# Fitting a minibinder to a DksA/TraR zinc finger protein

This site posed a problem of mixed chemistry. Its leucines and isoleucine offered nonpolar surface, but they lay among acidic and basic side chains. A binder had to cover the greasy parts without stranding a charge away from water or a partner.

The target was a zinc finger DksA/TraR C4-type domain-containing protein from Actinomycetota, possibly one domain of it: MEKSIKGASKGGTKSADSNRPNVAAVTIPPIADLSDEELDELSPEEFIVGQKELLASEREILLDQAANLKAEADRLAMDAEPGEVQFDEESGEGGTTTIDRERDLALAAQARAGVEEIDEAFRRINMGNYGVCENCKNPIPRARLRALPYAKLCVRCKAGGLSALR

The starting binder had 83 residues: QLTASEAIRFIKELRRAYFRGNDAPYRNLRRKFLSKASDSSSEEIVGALAKFFDSFFNDPERAMFEYDDVIEALLELEEKEKQ

Backbone model:
Amino acid sequence: MEKSIKGASKGGTKSADSNRPNVAAVTIPPIADLSDEELDELSPEEFIVGQKELLASEREILLDQAANLKAEADRLAMDAEPGEVQFDEESGEGGTTTIDRERDLALAAQARAGVEEIDEAFRRINMGNYGVCENCKNPIPRARLRALPYAKLCVRCKAGGLSALR
Amino acid sequence: QLTASEAIRFIKELRRAYFRGNDAPYRNLRRKFLSKASDSSSEEIVGALAKFFDSFFNDPERAMFEYDDVIEALLELEEKEKQ
Repeated sequence: MEKSIKGASKGGTKSADSNRPNVAAVTIPPIADLSDEELDELSPEEFIVGQKELLASEREILLDQAANLKAEADRLAMDAEPGEVQFDEESGEGGTTTIDRERDLALAAQARAGVEEIDEAFRRINMGNYGVCENCKNPIPRARLRALPYAKLCVRCKAGGLSALR
Repeated sequence: QLTASEAIRFIKELRRAYFRGNDAPYRNLRRKFLSKASDSSSEEIVGALAKFFDSFFNDPERAMFEYDDVIEALLELEEKEKQ
């Protein structure tokens, strides 16, 4: 997991902040830093390794998002139900806190659904059909997969709004 | 000259900084955006990025709801540029 393409990450396996260059990533620079031409020149195996790193990074971001939003929602709920009741607060503020809490919970649920999308992308990698549009069966361009590593549809099928749910 | 690929990178970097609780890049990213949004830049790309930045700085949690949609829009614009 962390030794493959992770050499691009400064928090990776080595002294990213030392004056020694980290040559562990010399064969595959971070896929996010490649030009479109360099991206297209990667072998299929190199591309998949880079995409796994992006998927893992995205998964961490979404898990952090879900946790932070849940914690904020719990904090807002605690403010609405104090251990000792505060009678000098006004009702308008209570209503706003309820709306903010419900929004935070909805965003957290959306983040968790995103984690499920990423886990499906990992399964597609394992099954060997990652990067194939589920609607038209054409390859999804690598630039699109770099931008949205969990994408299941090419730009045309996504933008067309077709009933391509097969 | 701001390209769709650069706009996507700005949004991804801003989002990453937001979730790590690190606001140090925010000012630099906004400054880079403003410096790259020249008269020769696509109005559609500049507009999409500007709209996301405005949304993010007003309500970053709401902007994260919009993240996938903004990336999709920029990818569509990138495809049009290649045609």

All structures and outcomes here were computed from models of the interface, and none was measured. Each design was built on the running best, and every swap refers to a binder residue.

## 1. S5A, F19R and S42M

Binder S5 grazed target D36, loop residue F19 lay against target I61 and Q65, and S42 had no lasting contact. Our calculations indicated that these swaps disfavored complex formation. No reliable pose emerged. Putting a charge beside a nonpolar isoleucine may have been costly, though F19R was not tested alone.

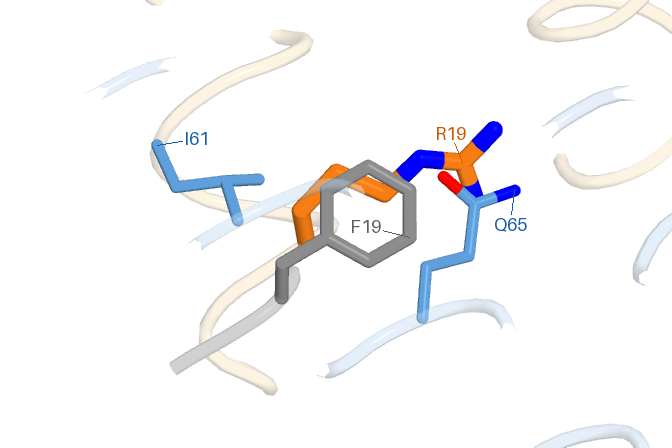
F19R near target I61 and Q65, with the old side chain gray, the new one orange and target residues blue. Throughout, dashed lines are the polar contacts of just the one model drawn; some don't hold up in repeat predictions, and the text doesn't count them.

## 2. K12R and E72H

In helix 1, K12 rested on target A147 and hydrogen-bonded to its backbone. In helix 4, E72 formed a salt bridge with target R144 and touched L148 and K158. With these swaps, the binder was predicted to bind far less avidly, and its placement became uncertain. Histidine could not supply the negative charge that suited R144, and the larger arginine may have fitted poorly.

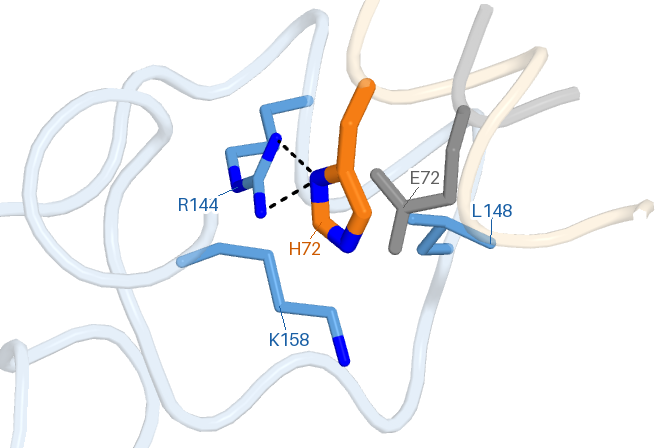
E72H with target R144, L148 and K158.

## 3. R15F and D68E

Binder R15 paired with target E58, while D68 hydrogen-bonded to target Y150 near the like-charged E117. This form was predicted to perform about on a par with the running best, which was retained. F15 made no lasting contact, and E68 kept the aspartate's interactions. In a shifted pose, binder K12 took over target E58 and binder R20 paired with target D64, perhaps offsetting the lost bridge.

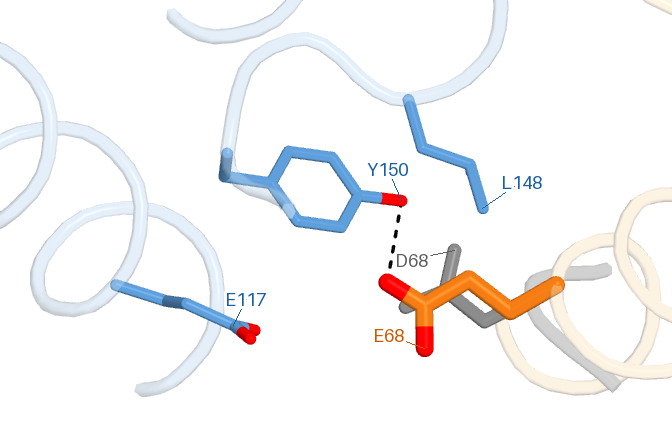
D68E with target E117, L148 and Y150.

## 4. I71E and E78S

In helix 4, I71 leaned on target L148, and E78 sat near the like-charged target D36. Once both swaps were in place, predicted binding was far looser, with no dependable pose. Pressing a carboxylate against leucine probably cost more than any relief of repulsion could repay.

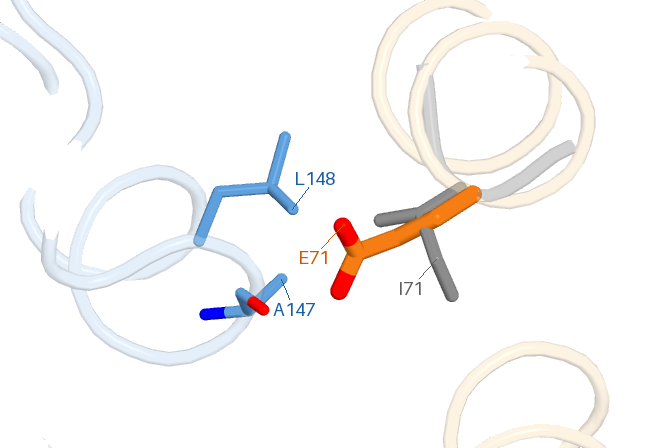
I71E laid onto the earlier design's pose, with target A147 and L148.

## 5. S5R, R15L and F19L

Binder S5 brushed target D36, R15 bridged to target E58, and F19 covered target I61 and Q65. Our calculations indicated that the swaps strongly disfavored complex formation, leaving the binder without a clear placement. Design 3 had tolerated losing R15, so suspicion fell on the other swaps or on the combination.

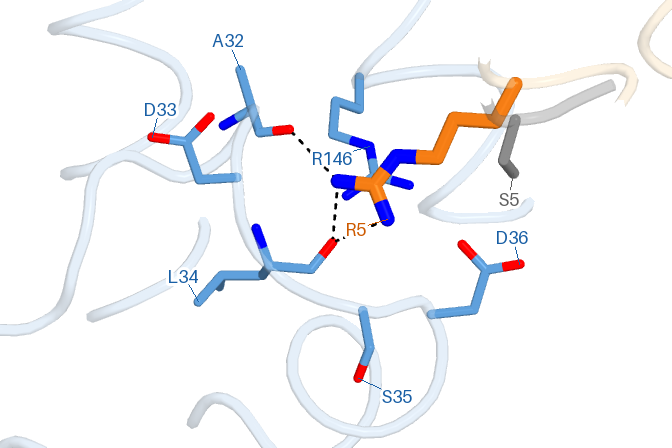
S5R with target A32 through D36 and R146.

## 6. L75H and E76Y

In helix 4, L75 nestled among target R144, A147 and L148, and E76 touched target V155. With these swaps, the binder was expected to bind far less avidly. No trustworthy pose was found. A polar ring plausibly suited this largely nonpolar patch less than leucine had, although the bulky tyrosine may have contributed.

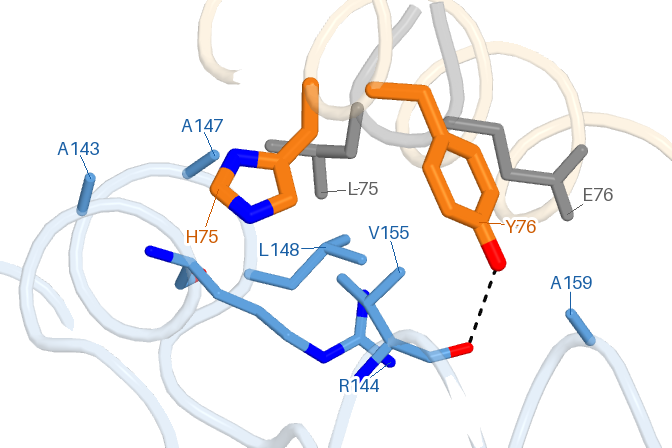
L75H and E76Y with target R144, A147, L148 and V155.

## 7. N58R and E61V

Binder N58 had no lasting contact. E61, in helix 4, touched target L69 and bridged to target R103, but also lay near the acidic target D104. This form was predicted to outperform the running best, and both swaps were carried forward.

R58 stayed off the target, while V61 settled against target L107. Removing repulsion and adding nonpolar contact probably outweighed the lost salt bridge. An ion pair can be a poor bargain when a like charge sits next door.

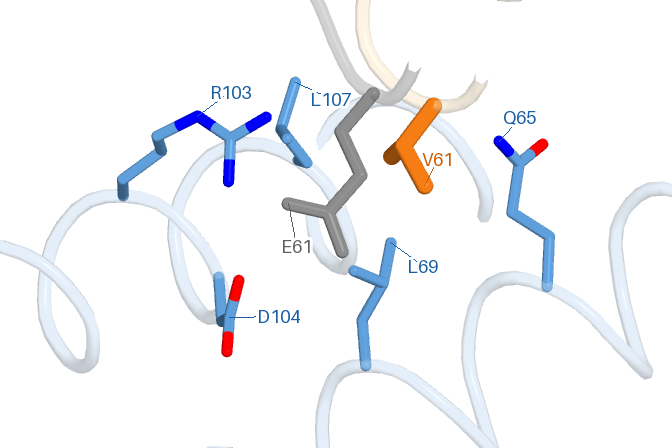
E61V with target L69, R103, D104 and L107.

## 8. Y18F, F19H and R20K

Of these loop residues, only F19 held the target steadily, at I61 and Q65. Once the swaps were in place, the binder was predicted to bind more tightly, and it became the running best.

H19 kept the contact with target I61 and hydrogen-bonded to target D64, while F18 and K20 made no lasting contact. Histidine offered both a flat ring and a polar group, which arginine and leucine had not. That may have helped, but none of these swaps was tested alone.

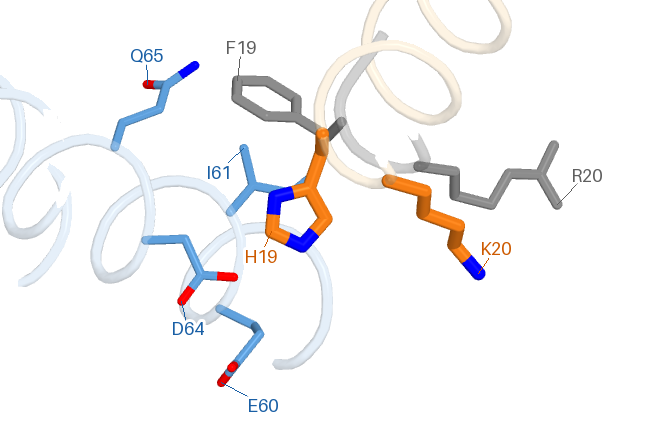
F19H and R20K with target E60, I61, D64 and Q65.

## 9. F65P and K82A

In helix 4, F65 lay across target L69, L107 and Q110, whereas K82 stayed clear of the target. Our calculations indicated that these swaps strongly favored complex formation, and both were kept.

P65 touched only target Q110, and the pose shifted. Binder K12 gained a hydrogen bond to the target R146 backbone, the R15 backbone bonded to target Q65, and R16 bonded to target S57. Binder H19 left target I61, and R9 moved away from the like-charged target R146. Proline often disrupts helices, but near this helix's start its compact ring may have allowed a better overall fit.

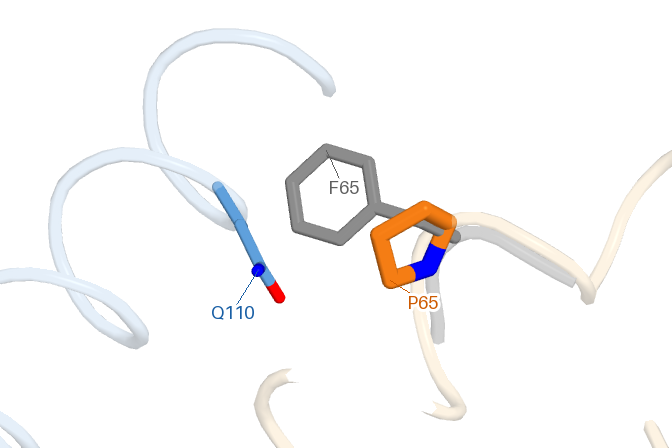
F65P beside target Q110, with the old binder laid onto the new pose.

## 10. Y26L, L29T and E79D

None of these binder residues held the target, with Y26 and L29 in helix 2 and E79 in helix 4. With the swaps, the binder was predicted to bind far less avidly. The new side chains made no lasting contact either, but the backbone of binder R15, R16 and F18 lost its bonds to target Q65. Changes in helix 2 may have unsettled that segment indirectly.

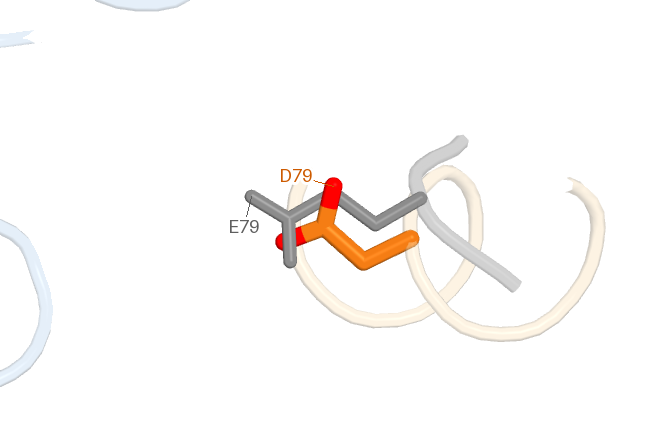
E79D, with no target residue close enough to be drawn.

## 11. F56Y and E79D

Neither F56, in helix 3, nor E79 touched the target consistently. This form was predicted to perform far worse than the running best, and it had no convincing pose. The contacts did not explain why, though an added hydroxyl can disturb a fold's internal packing.

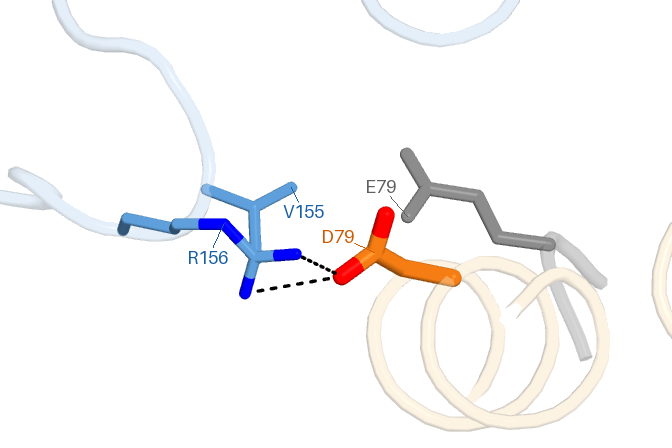
E79D with target V155 and R156.

## 12. E43T, D54R and E79D

Helix 3 residues E43 and D54, like E79, lacked lasting target contacts. Once the swaps were made, predicted binding became far looser. Among the new residues, only D79 reached the target, grazing V155. The pose shifted, and binder K12, R15 and R16 lost polar links to target R146, Q65 and E58, respectively, which probably mattered more.

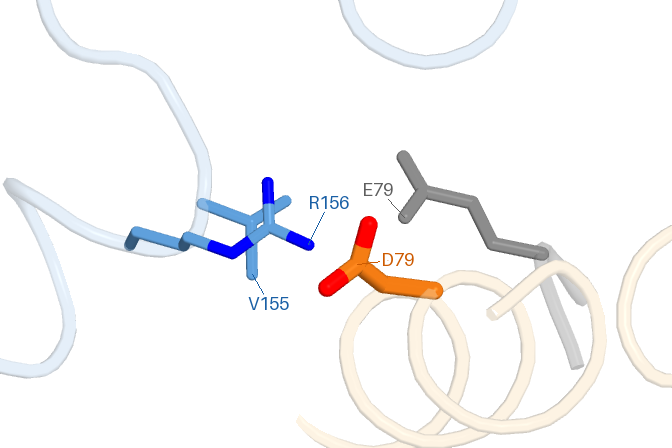
E79D near target V155 and R156.

## 13. L2A and R9Y

Binder L2, in the opening loop, had no lasting contact, and R9 in helix 1 skimmed target A32. Our calculations indicated that these swaps strongly disfavored complex formation. Neither new residue held the target. Binder R16 and F18 lost hydrogen bonds, and D59 lost its bridge to target R103, suggesting an indirect effect.

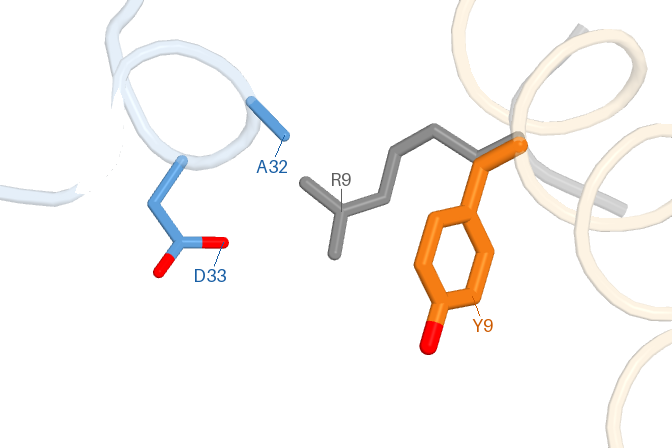
R9Y with target A32 and D33.

## 14. K36I, M64A and E78Q

In helix 2, K36 stayed clear of the target. In helix 4, M64 rested on target Q110 and E78 lay near target D36. With these swaps, the binder was expected to bind far less avidly.

Q78 hydrogen-bonded to target D36, but A64 only brushed target Q65. The pose shifted, costing binder K12, R15 and R16 polar contacts. Methionine's long side chain may have helped seat the binder.

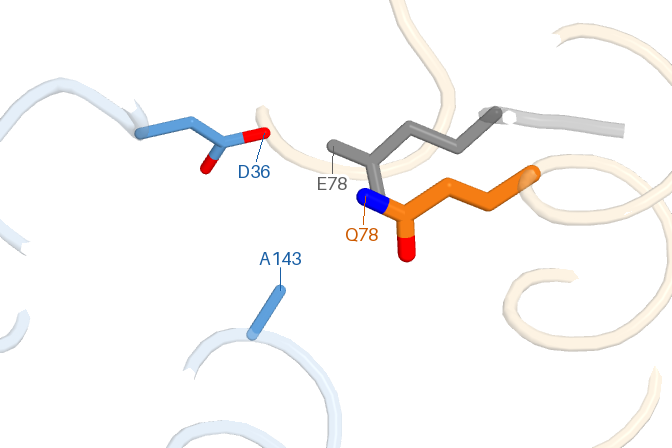
E78Q with target D36 and A143.

## 15. I11M and V70I

Neither I11 in helix 1 nor V70 in helix 4 had a steady target partner. This form was predicted to perform far worse than the running best. The replacements also stayed off the target, yet the pose moved and binder K12, R15 and R16 lost hydrogen bonds. Even conservative swaps may have altered how the helices fitted together.

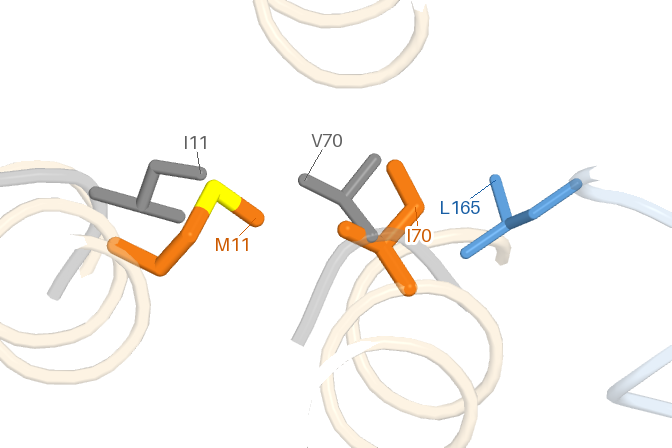
V70I and I11M with target L165.

## 16. S5A, F57R and E79D

In the running best, S5, helix 3 residue F57 and E79 all lacked lasting contacts. Once these swaps were in place, predicted binding was far looser. The new residues gained no partners, and binder D59 lost its bridge to target R103, perhaps because nearby F57R disturbed it. E79D always came with other swaps, so its own effect remained unknown.

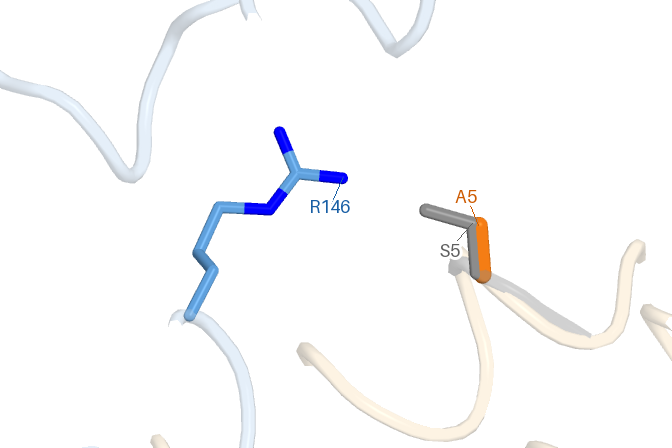
S5A with target R146.

## 17. L77I and E78Q

In helix 4, L77 had no steady target partner, and E78 lay near target D36. Our calculations indicated that these swaps strongly disfavored complex formation. Q78 again hydrogen-bonded to target D36, but the backbone of binder R15, R16 and F18 let go of target Q65. One local gain apparently could not cover those losses, whichever swap caused them.

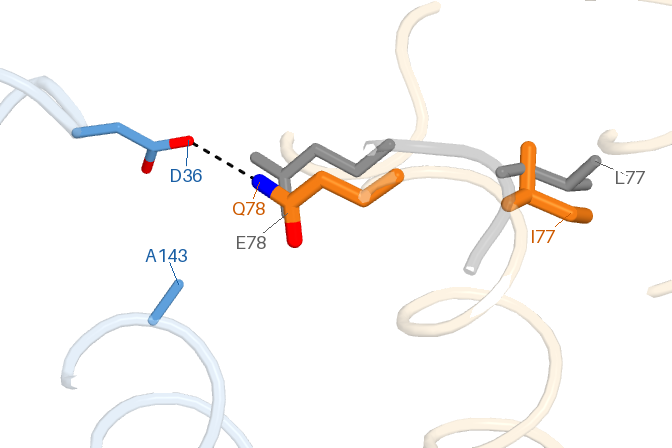
E78Q and L77I with target D36 and A143.

## What this target wants from a binder

Design 9 was the overall best, with a confidently modelled interface and far better predicted binding than the start. It carried Y18F, F19H, R20K, N58R, E61V, F65P and K82A.

Its sequence was: QLTASEAIRFIKELRRAFHKGNDAPYRNLRRKFLSKASDSSSEEIVGALAKFFDSFFRDPVRAMPEYDDVIEALLELEEKEAQ

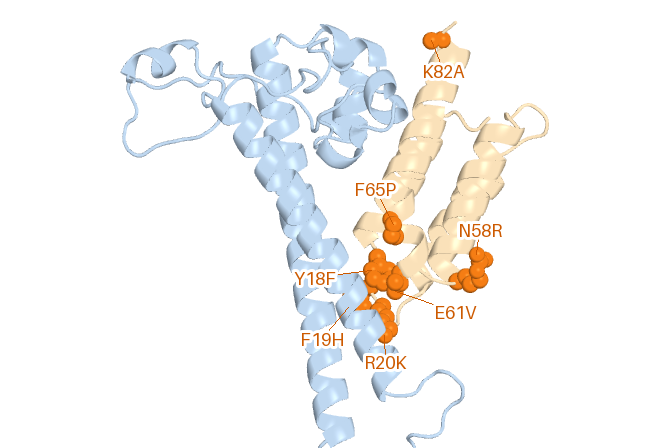
The final complex, with the target pale blue, the binder pale orange and side chains that differ from the start as orange spheres.

The predictions favored a nonpolar face on binder helix 4. P60 and V61 met target L107, M64 and the compact P65 met target Q110, I71 met target L148, and L75 met target R144 and A147. Acids suited binder positions 59 and 72, opposite target R103 and R144, while D68 hydrogen-bonded to target Y150.

In helix 1 and its following loop, the models favored basic side chains and an available backbone. Binder K12 bonded to the backbone of target R146 and A147, R16 engaged target S57 and E58, and the backbone of R15, R16 and F18 held target Q65. In the final pose, the ring of binder F18 covered target L69 and L107, and K20 paired with target E72 and D104.

With the caveat that swaps always came in groups, the predictions argued against an acid at binder position 61, polar residues at 71 or 75, and losing the acid at 72. Removing the charge at 78 never came with an overall gain. Residues away from the interface were no safe place for changes either, since such swaps often coincided with lost hydrogen bonds along helix 1.